Designing a minibinder against a FeoA family protein

The starting design was a 64-residue minibinder built largely of beta strands, and it could not be placed with confidence on its target, a FeoA family protein from Synergistota.

Target sequence: MGMAKETRLSELAPGIAARVTGVEGDKDLRRRVLDMGLVPGTEVRVQRRAPLGDPVSVVFRGYELSLRLPEAQSVRVALCGGGCGGCGGCGGCR

Starting binder: SSIRVRIRKLDENSVVVFLEDENGKRKMHLIDLNKPDEYFADFPDSGTSARIVVVGGRVYIFVQ

Predicted complex (target, then binder):
């Protein structure tokens, strides 16, 4: 059983993969984000961030989604435990 | 260049714009119709791009 660090989607660097753990924010924002398929358990990968920090591009299930910073801040994620210099993927408990 | 565009209304104030290039690469953008804004979507593998402009409660999509 691995320990995962929880953070916000808005805090991830490009290339980092994480799993959605929840969505916060007001009711309308949560509904829209969840309706797009960013539900708990979904794996996402940050593709790029604009030089000004907004928008954030993420990839999941073959879609690239552009999020404004407030939207990205509403998505809670857990990192997959990847390390520097990595051999191995996000699929293990190690 | 060929980009397929689809728009789905989520609620009174929100739509999702779906873009698909000729290689099957798919992008989507959540749009707040009440907030004037601009989005850029590029498809480097096909060499095409789109600009999405939100103004006056409407969405305009320009394919380049």
């Amino acid at each position: 059983m691995g320990m995962a660090k929880e953070t916000r989607l808005s805090e991830l660097a490009p290339g980092i993969a994480a799993r959605v753990t929840g969505v916060e924010g007001d009711k309308d924002l949560r509904r829209r984000v969840l309706d797009m398929g960013l539900v708990p358990g979904t794996e996402v990968r940050v593709q790029r961030r604009a030089p000004l920090g907004d928008p954030v591009s993420v990839v999941f299930r073959g879609y690239e989604l552009s999020l404004r910073l407030p939207e990205a801040q509403s998505v809670r994620v857990a990192l997959c435990g990847g390390g520097c210099g990595g051999c191995g993927g996000c699929g293990g408990c190690r | 260049s060929s980009i397929r565009v689809r728009i789905r209304k989520l609620d009174e104030n929100s739509v999702v714009v779906f873009l698909e290039d000729e290689n099957g690469k798919r992008k989507m953008h959540l749009i707040d119709l009440n907030k004037p804004d601009e989005y850029f979507a590029d498809f480097p593998d096909s060499g095409t791009s789109a600009r999405i402009v939100v103004v006056g409660g409407r969405v305009y999509i320009f394919v380049q």

Binding was never measured; every structure and outcome here is a computed prediction. Each trial made one or more replacements in the best design so far, called the template, and was compared with it. Residues belong to the binder unless identified as the target's.

1. L10K and K27R altered the first and third strands, where neither old residue had reliable contacts. As a result, predicted affinity was lost. The variant had no dependable placement either, so no contact could explain the decline.

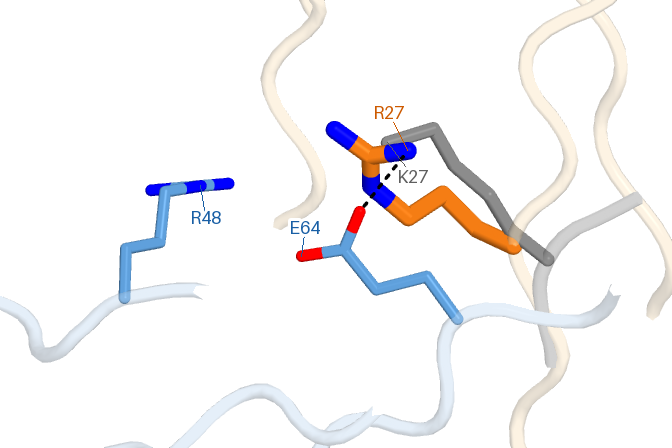
K27R near target R48 and E64, with the old side chain gray, the new one orange and target residues blue. Here and below, any dashes link polar atoms that lie close in one sampled model; the text goes by what most predictions agree on, which may be fewer bonds.

2. D11L, S14N, K27L and D42L exchanged three charged residues for leucine and a serine for asparagine, all at positions without known partners. The set was predicted to be affinity-reducing. The binder's position remained uncertain, as did the cause.

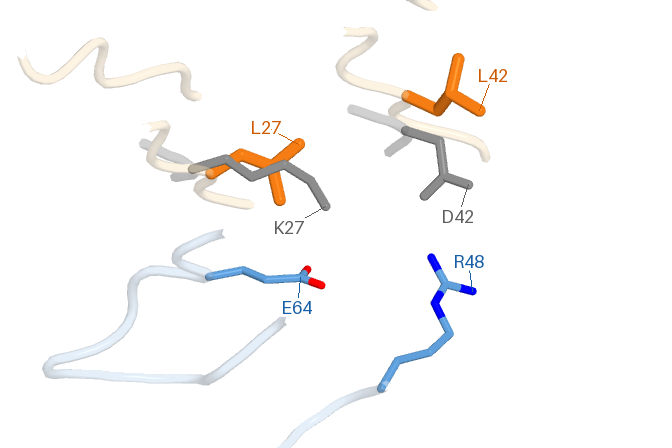
K27L and D42L, shown with target R48 and E64.

3. S14D, K27N, M28Y and D37E spanned the second to fourth strands, again with no established contacts to start from. Incorporating them was expected to reduce affinity. No trustworthy complex emerged from which to read a reason.

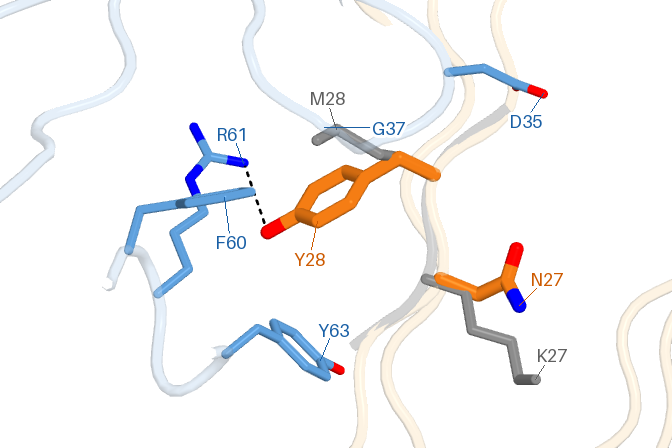
M28Y and K27N near target D35, F60, R61 and Y63, with the old binder overlaid on the new pose.

4. S14A removed the hydroxyl from a second-strand serine with no assignable partner. Against the target, the variant was predicted to perform far better, and it became the template. The binder now had a defined position, with A14 resting against R32 in a target helix and the third strand hydrogen bonded to a target strand. A small nonpolar side chain may have helped this arrangement settle, although that contact alone hardly explained so large a gain.

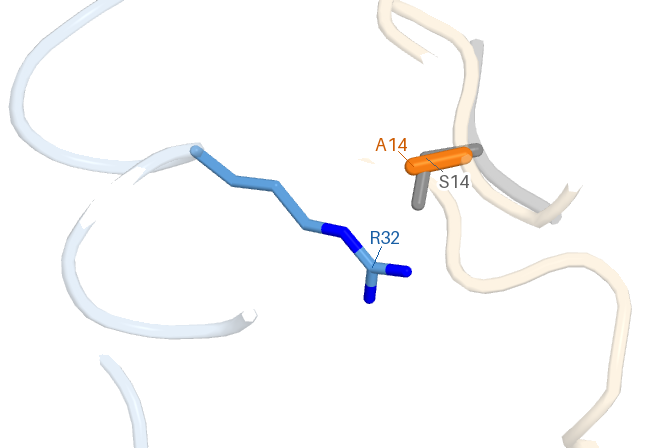
S14A beside target R32.

5. R26Y replaced a third-strand arginine that lay against target Y63 and shared a backbone hydrogen bond with target E64. As a result, much of the predicted affinity was lost. The binder could no longer be placed reliably, suggesting that a rigid ring fitted this site less well than a flexible, positively charged chain.

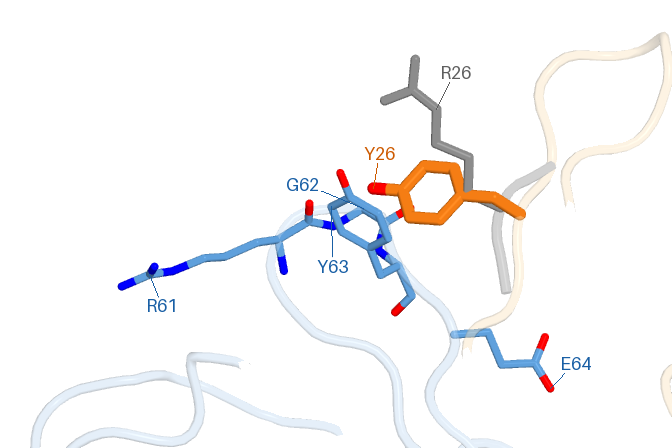
R26Y overlaid on the earlier pose, with target R61, G62, Y63 and E64.

6. D37H changed a fourth-strand aspartate that formed a salt bridge with target R68. The replacement was computed to be affinity-reducing. Histidine still touched that arginine, but the salt bridge was gone, so the negative charge probably mattered more than simple contact.

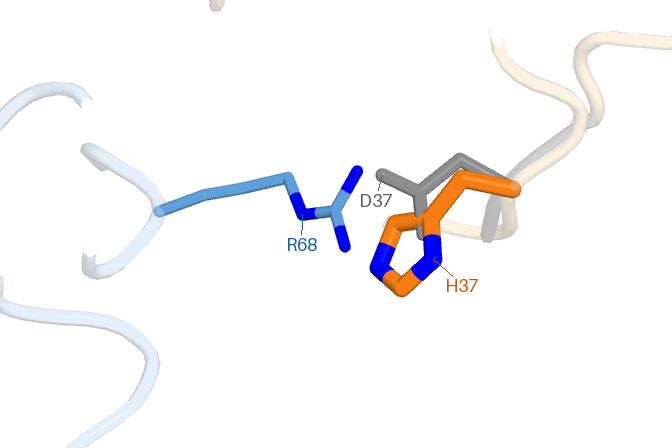
D37H beside target R68.

7. D32Y replaced a third-strand aspartate that only grazed target R32, and G47R a fifth-strand glycine with no lasting target contact. Incorporating both boosted predicted affinity, and they entered the template. Y32 lay against target R32 and E71 and hydrogen bonded to the latter, while R47 found no regular partner. The tyrosine offered the more visible explanation, but neither replacement was tested alone.

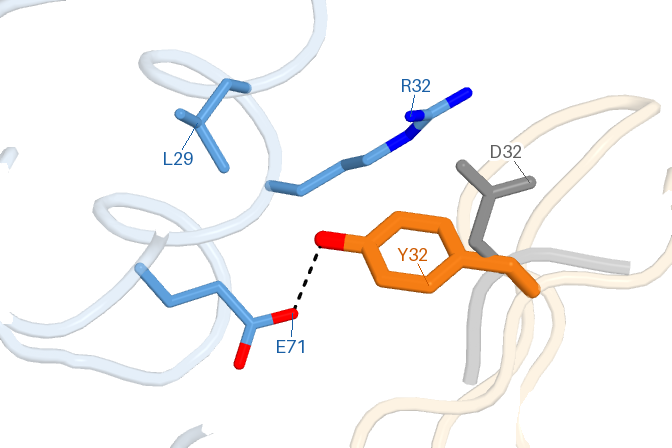
D32Y among target L29, R32 and E71.

8. R26K altered the arginine at target Y63 and E64, and H29M a third-strand histidine that brushed target L65 and S66. The variant was predicted to perform on par with the template, which was retained. K26 preserved the packing and backbone bond, and M29 only skimmed target L65. Lysine appeared to be an adequate substitute for arginine here.

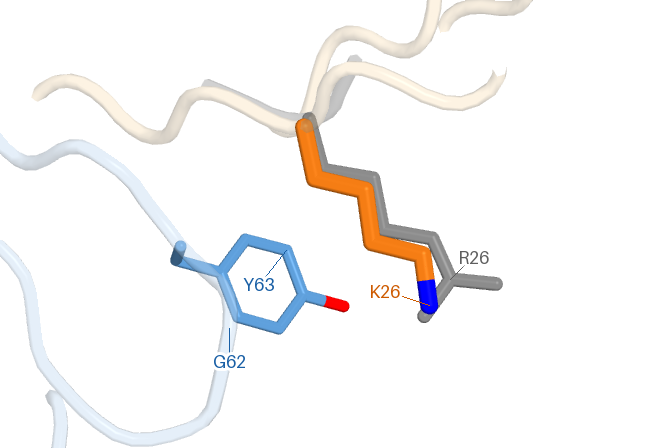
R26K beside target G62 and Y63.

9. L10E, A14L, K27Q and L30M came together. L10 and A14 had rested on target R32, K27 had formed a salt bridge with target E64, and L30 had touched target M36 and E71. As a result of these replacements, predicted affinity fell sharply. No reliable placement remained. Disturbed packing on the helix or the missing charge pair could have contributed, but their effects could not be separated.

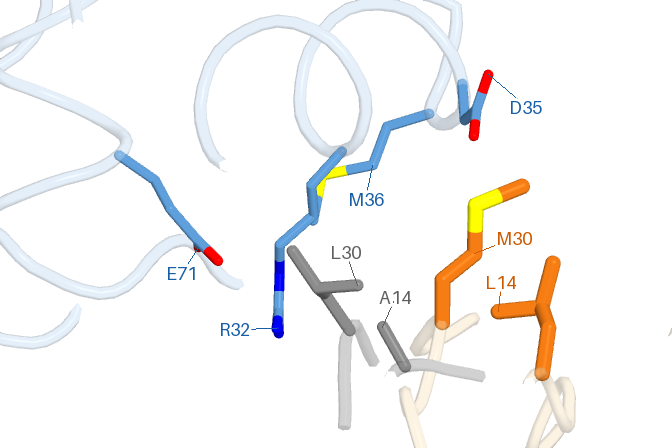
L30M and A14L, with target R32, D35, M36 and E71.

10. A14D and D37Q changed the alanine against target R32 and the aspartate paired with target R68. The pair was predicted to be strongly affinity-reducing. The binder's position became uncertain. Glutamine could not supply a salt bridge, and aspartate may have suited the close packing at position 14 poorly despite the nearby positive charge.

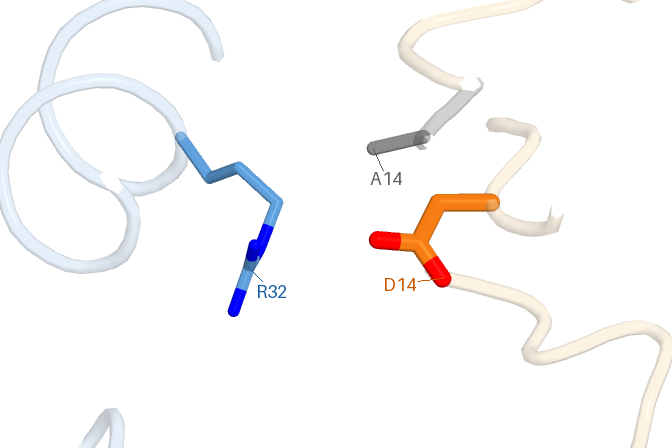
A14D beside target R32.

11. H29Y enlarged the histidine that brushed target L65 and S66, and Y39W a fourth-strand tyrosine lying on target R68. Incorporating them boosted modelled affinity, and both were carried forward. Y29 settled against target S66, W39 spread across target P55, S66, L67 and R68, and M28 gained contact with target M36. The larger rings probably covered the target strand and adjoining loops more fully.

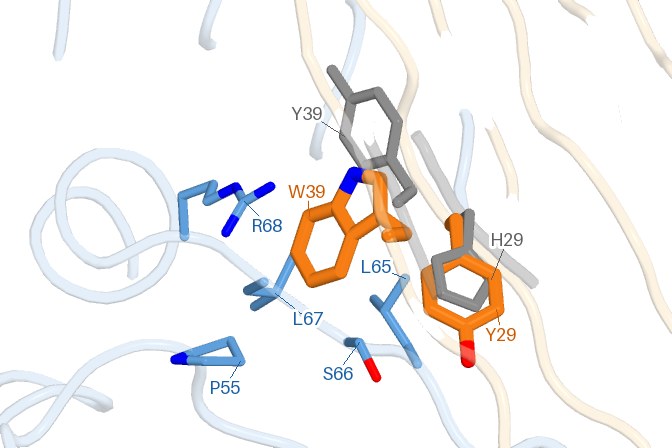
Y39W and H29Y, with target P55, L65, S66, L67 and R68.

12. K27R replaced the lysine that paired with target E64 while lying near the similarly charged target R48. The variant was expected to perform on par with the template and was not kept. Arginine retained both the salt bridge and the unfavorable neighbor, so either positive residue seemed to serve. M28 lost contact with target M36 at no evident cost.

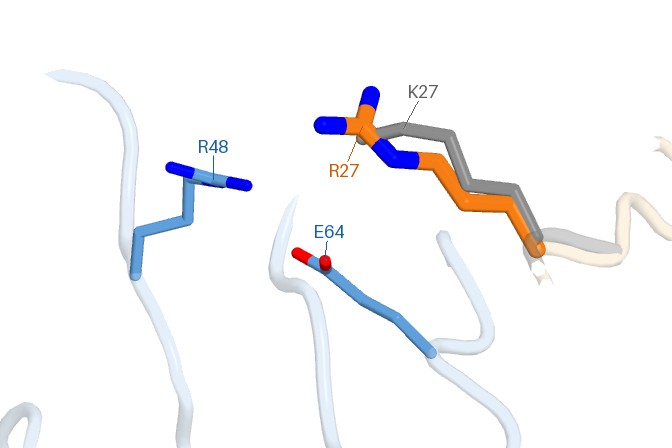
K27R with target R48 and E64.

13. A14S, R26K, Y29F and Y32D were combined. A14 had touched target R32, R26 target Y63 and E64, Y29 target S66, and Y32 target R32 and E71. As a result, predicted affinity was neither gained nor lost, and the template stood. K26 and F29 preserved the old contacts. Target R32 gained a hydrogen bond from S14 and a salt bridge from D32 but lost its bridge to D11, which now lay near the negative target D35. L10 and L30 added packing on target D35 and L67, respectively. Gains and losses may have cancelled, and serine at position 14 was evidently tolerable in this setting.

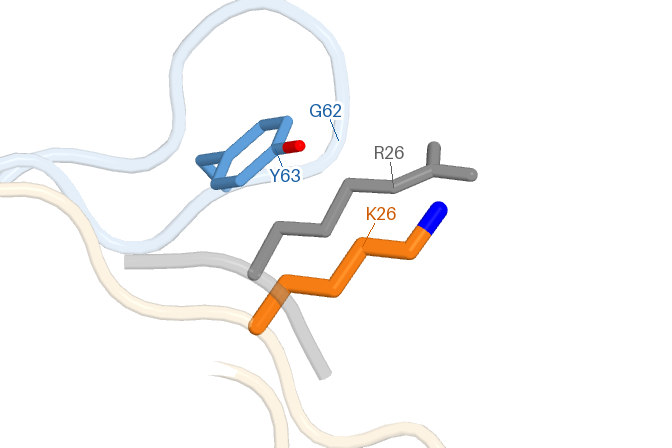
R26K with target G62 and Y63.

14. N13D changed a loop asparagine in slight contact with target R32, and W39Y the tryptophan spanning target P55 and S66 to R68. The pair was computed to be affinity-reducing. D13 remained marginal, while Y39 reached only target R68, albeit with a hydrogen bond. M28 also parted from target M36, and L30 from target R32. The smaller ring was the likelier cause, though it was not isolated.

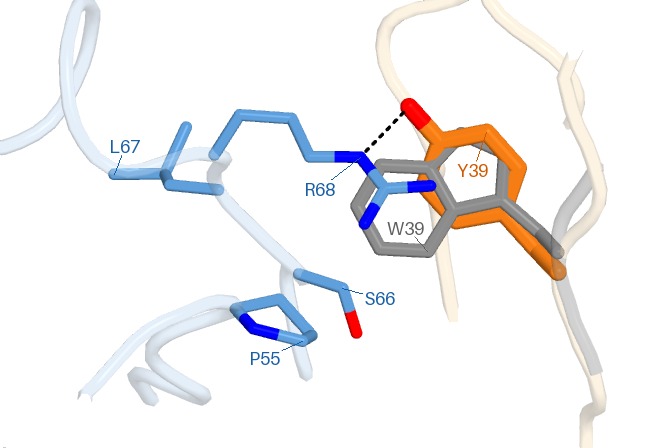
W39Y with target P55, S66, L67 and R68.

15. M28K replaced a methionine that lay against target M36, Y63 and L65 and made backbone bonds with target E64 and S66; Y32D removed the ring at target R32 and E71. Incorporating both left predicted affinity about the same, and the template stayed. K28 kept the strand contacts and hydrogen bonded to the backbone of target M36, a residue L10 now touched. D32 had no stable partner. Lysine's long hydrocarbon stem probably stood in for methionine.

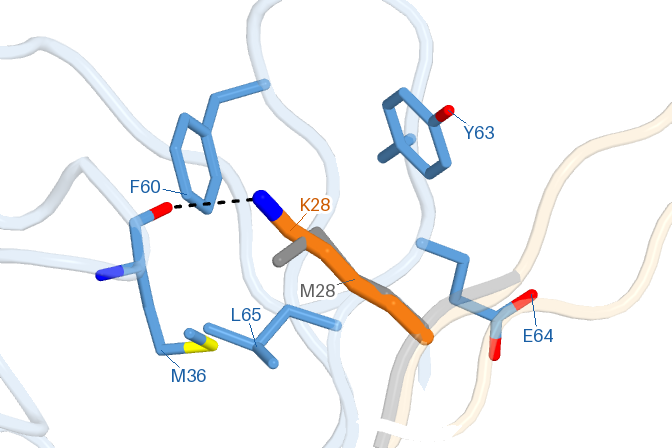
M28K among target M36, F60, Y63, E64 and L65.

16. K35R changed a loop lysine that made no persistent contact with the target. The variant was predicted to perform on par with the template and was set aside. Arginine found no partner either, consistent with a conservative change outside the main interface.

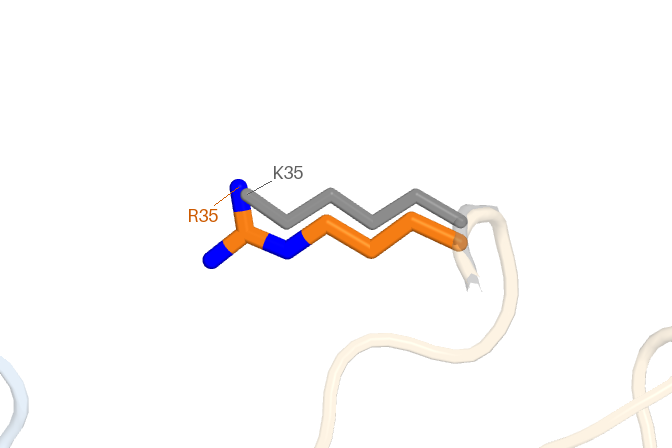
K35R, with no target residue near enough to be drawn.

17. L10Y replaced the first-strand leucine resting on target R32. As a result, predicted affinity dropped steeply. Tyrosine reached target R32, D35 and M36, but M28 lost its contact with target M36, and L30 its contact with target R32. The ring may have displaced its neighbors from the helix, gaining contacts at the expense of the interface as a whole.

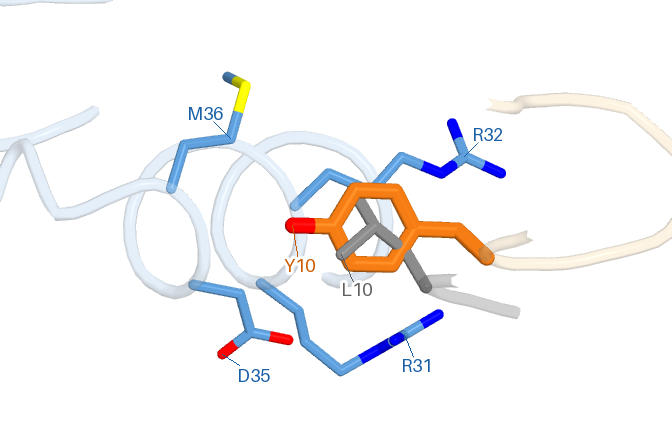
L10Y with target R31, R32, D35 and M36.

18. V16A, K25R, M28A and Y32D came together. V16, on the second strand, had touched target M36, and K25 had grazed target Q47 and E64. M28 had lain against target M36, Y63 and L65, and Y32 against target R32 and E71. The set was predicted to be affinity-enhancing and became the template. A16 still met target M36, now joined by F18, while A28 kept the backbone bonds and the contact with target Y63. Neither R25 nor D32 had a lasting partner. Smaller side chains may have let the sheet fit around target M36 more comfortably, but no single replacement could be credited.

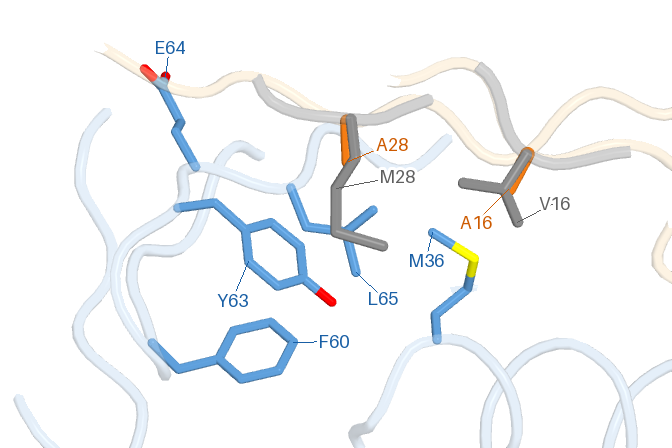
M28A and V16A, with target M36, F60, Y63, E64 and L65.

19. R26L and A28F changed two residues that touched target Y63 and bonded to the target strand's backbone. Incorporating them was expected to reduce affinity greatly. The backbone bonds survived and F28 also reached target M36 and L65, but F18 lost contact with target M36. D11 packed against target R32 and came near the negative target D28. Crowding by the new ring, loss of the charge at position 26, or both may have been responsible.

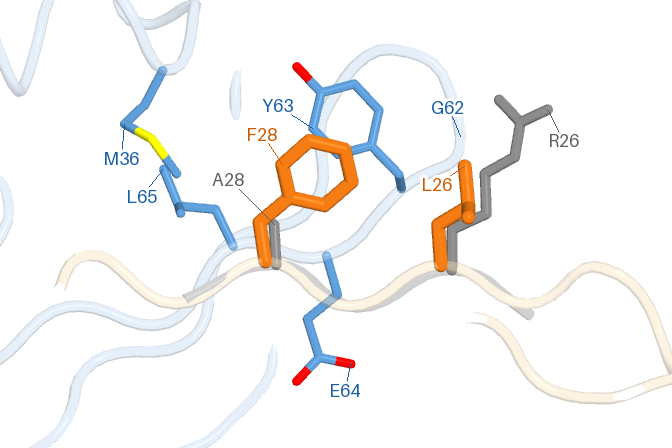
A28F and R26L, with target M36, G62, Y63, E64 and L65.

The best design was the template from trial 18. It carried S14A, V16A, K25R, M28A, H29Y, Y39W and G47R, with position 32 back at its original aspartate. It was predicted to bind far better than the start, through a confidently modelled interface.

Final binder: SSIRVRIRKLDENAVAVFLEDENGRRKAYLIDLNKPDEWFADFPDSRTSARIVVVGGRVYIFVQ

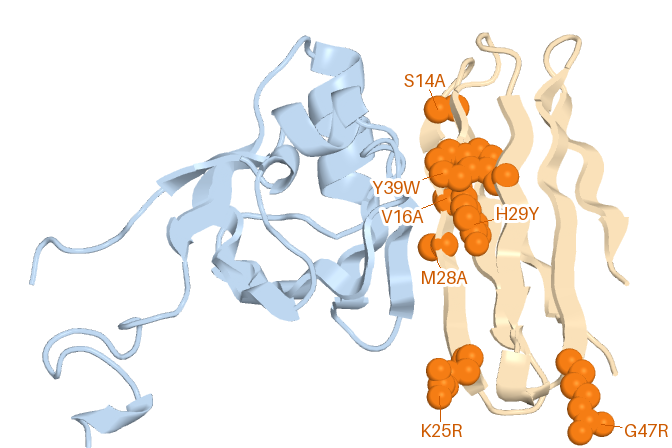
The final complex, with the target pale blue, the binder pale orange and side chains that differ from the start as orange spheres.

The predictions favored a binder that paired its third strand with the target's strand, through backbone bonds from positions 26 and 28 to target E64 and S66. Arginine or lysine suited both position 26, against target Y63, and position 27, opposite target E64. Position 28 accepted flexible chains but was alanine in the best design. Tyrosine or phenylalanine served at 29. Around target R68, the preference was for a negative charge at 37 and a broad tryptophan ring at 39.

Along the target helix, the predictions favored modest nonpolar side chains, with L10 and A14 on target R32, A16 beside the native F18 on target M36, and L30 touching both. D11 added salt bridges to target R31 and R32, and R8 bonded to the backbone of target D35. They argued against removing the charge at 37 and against aromatic rings at 10 and 26. Rings at 28 and anything larger than serine at 14 also looked unfavorable, although these were tried only alongside other replacements.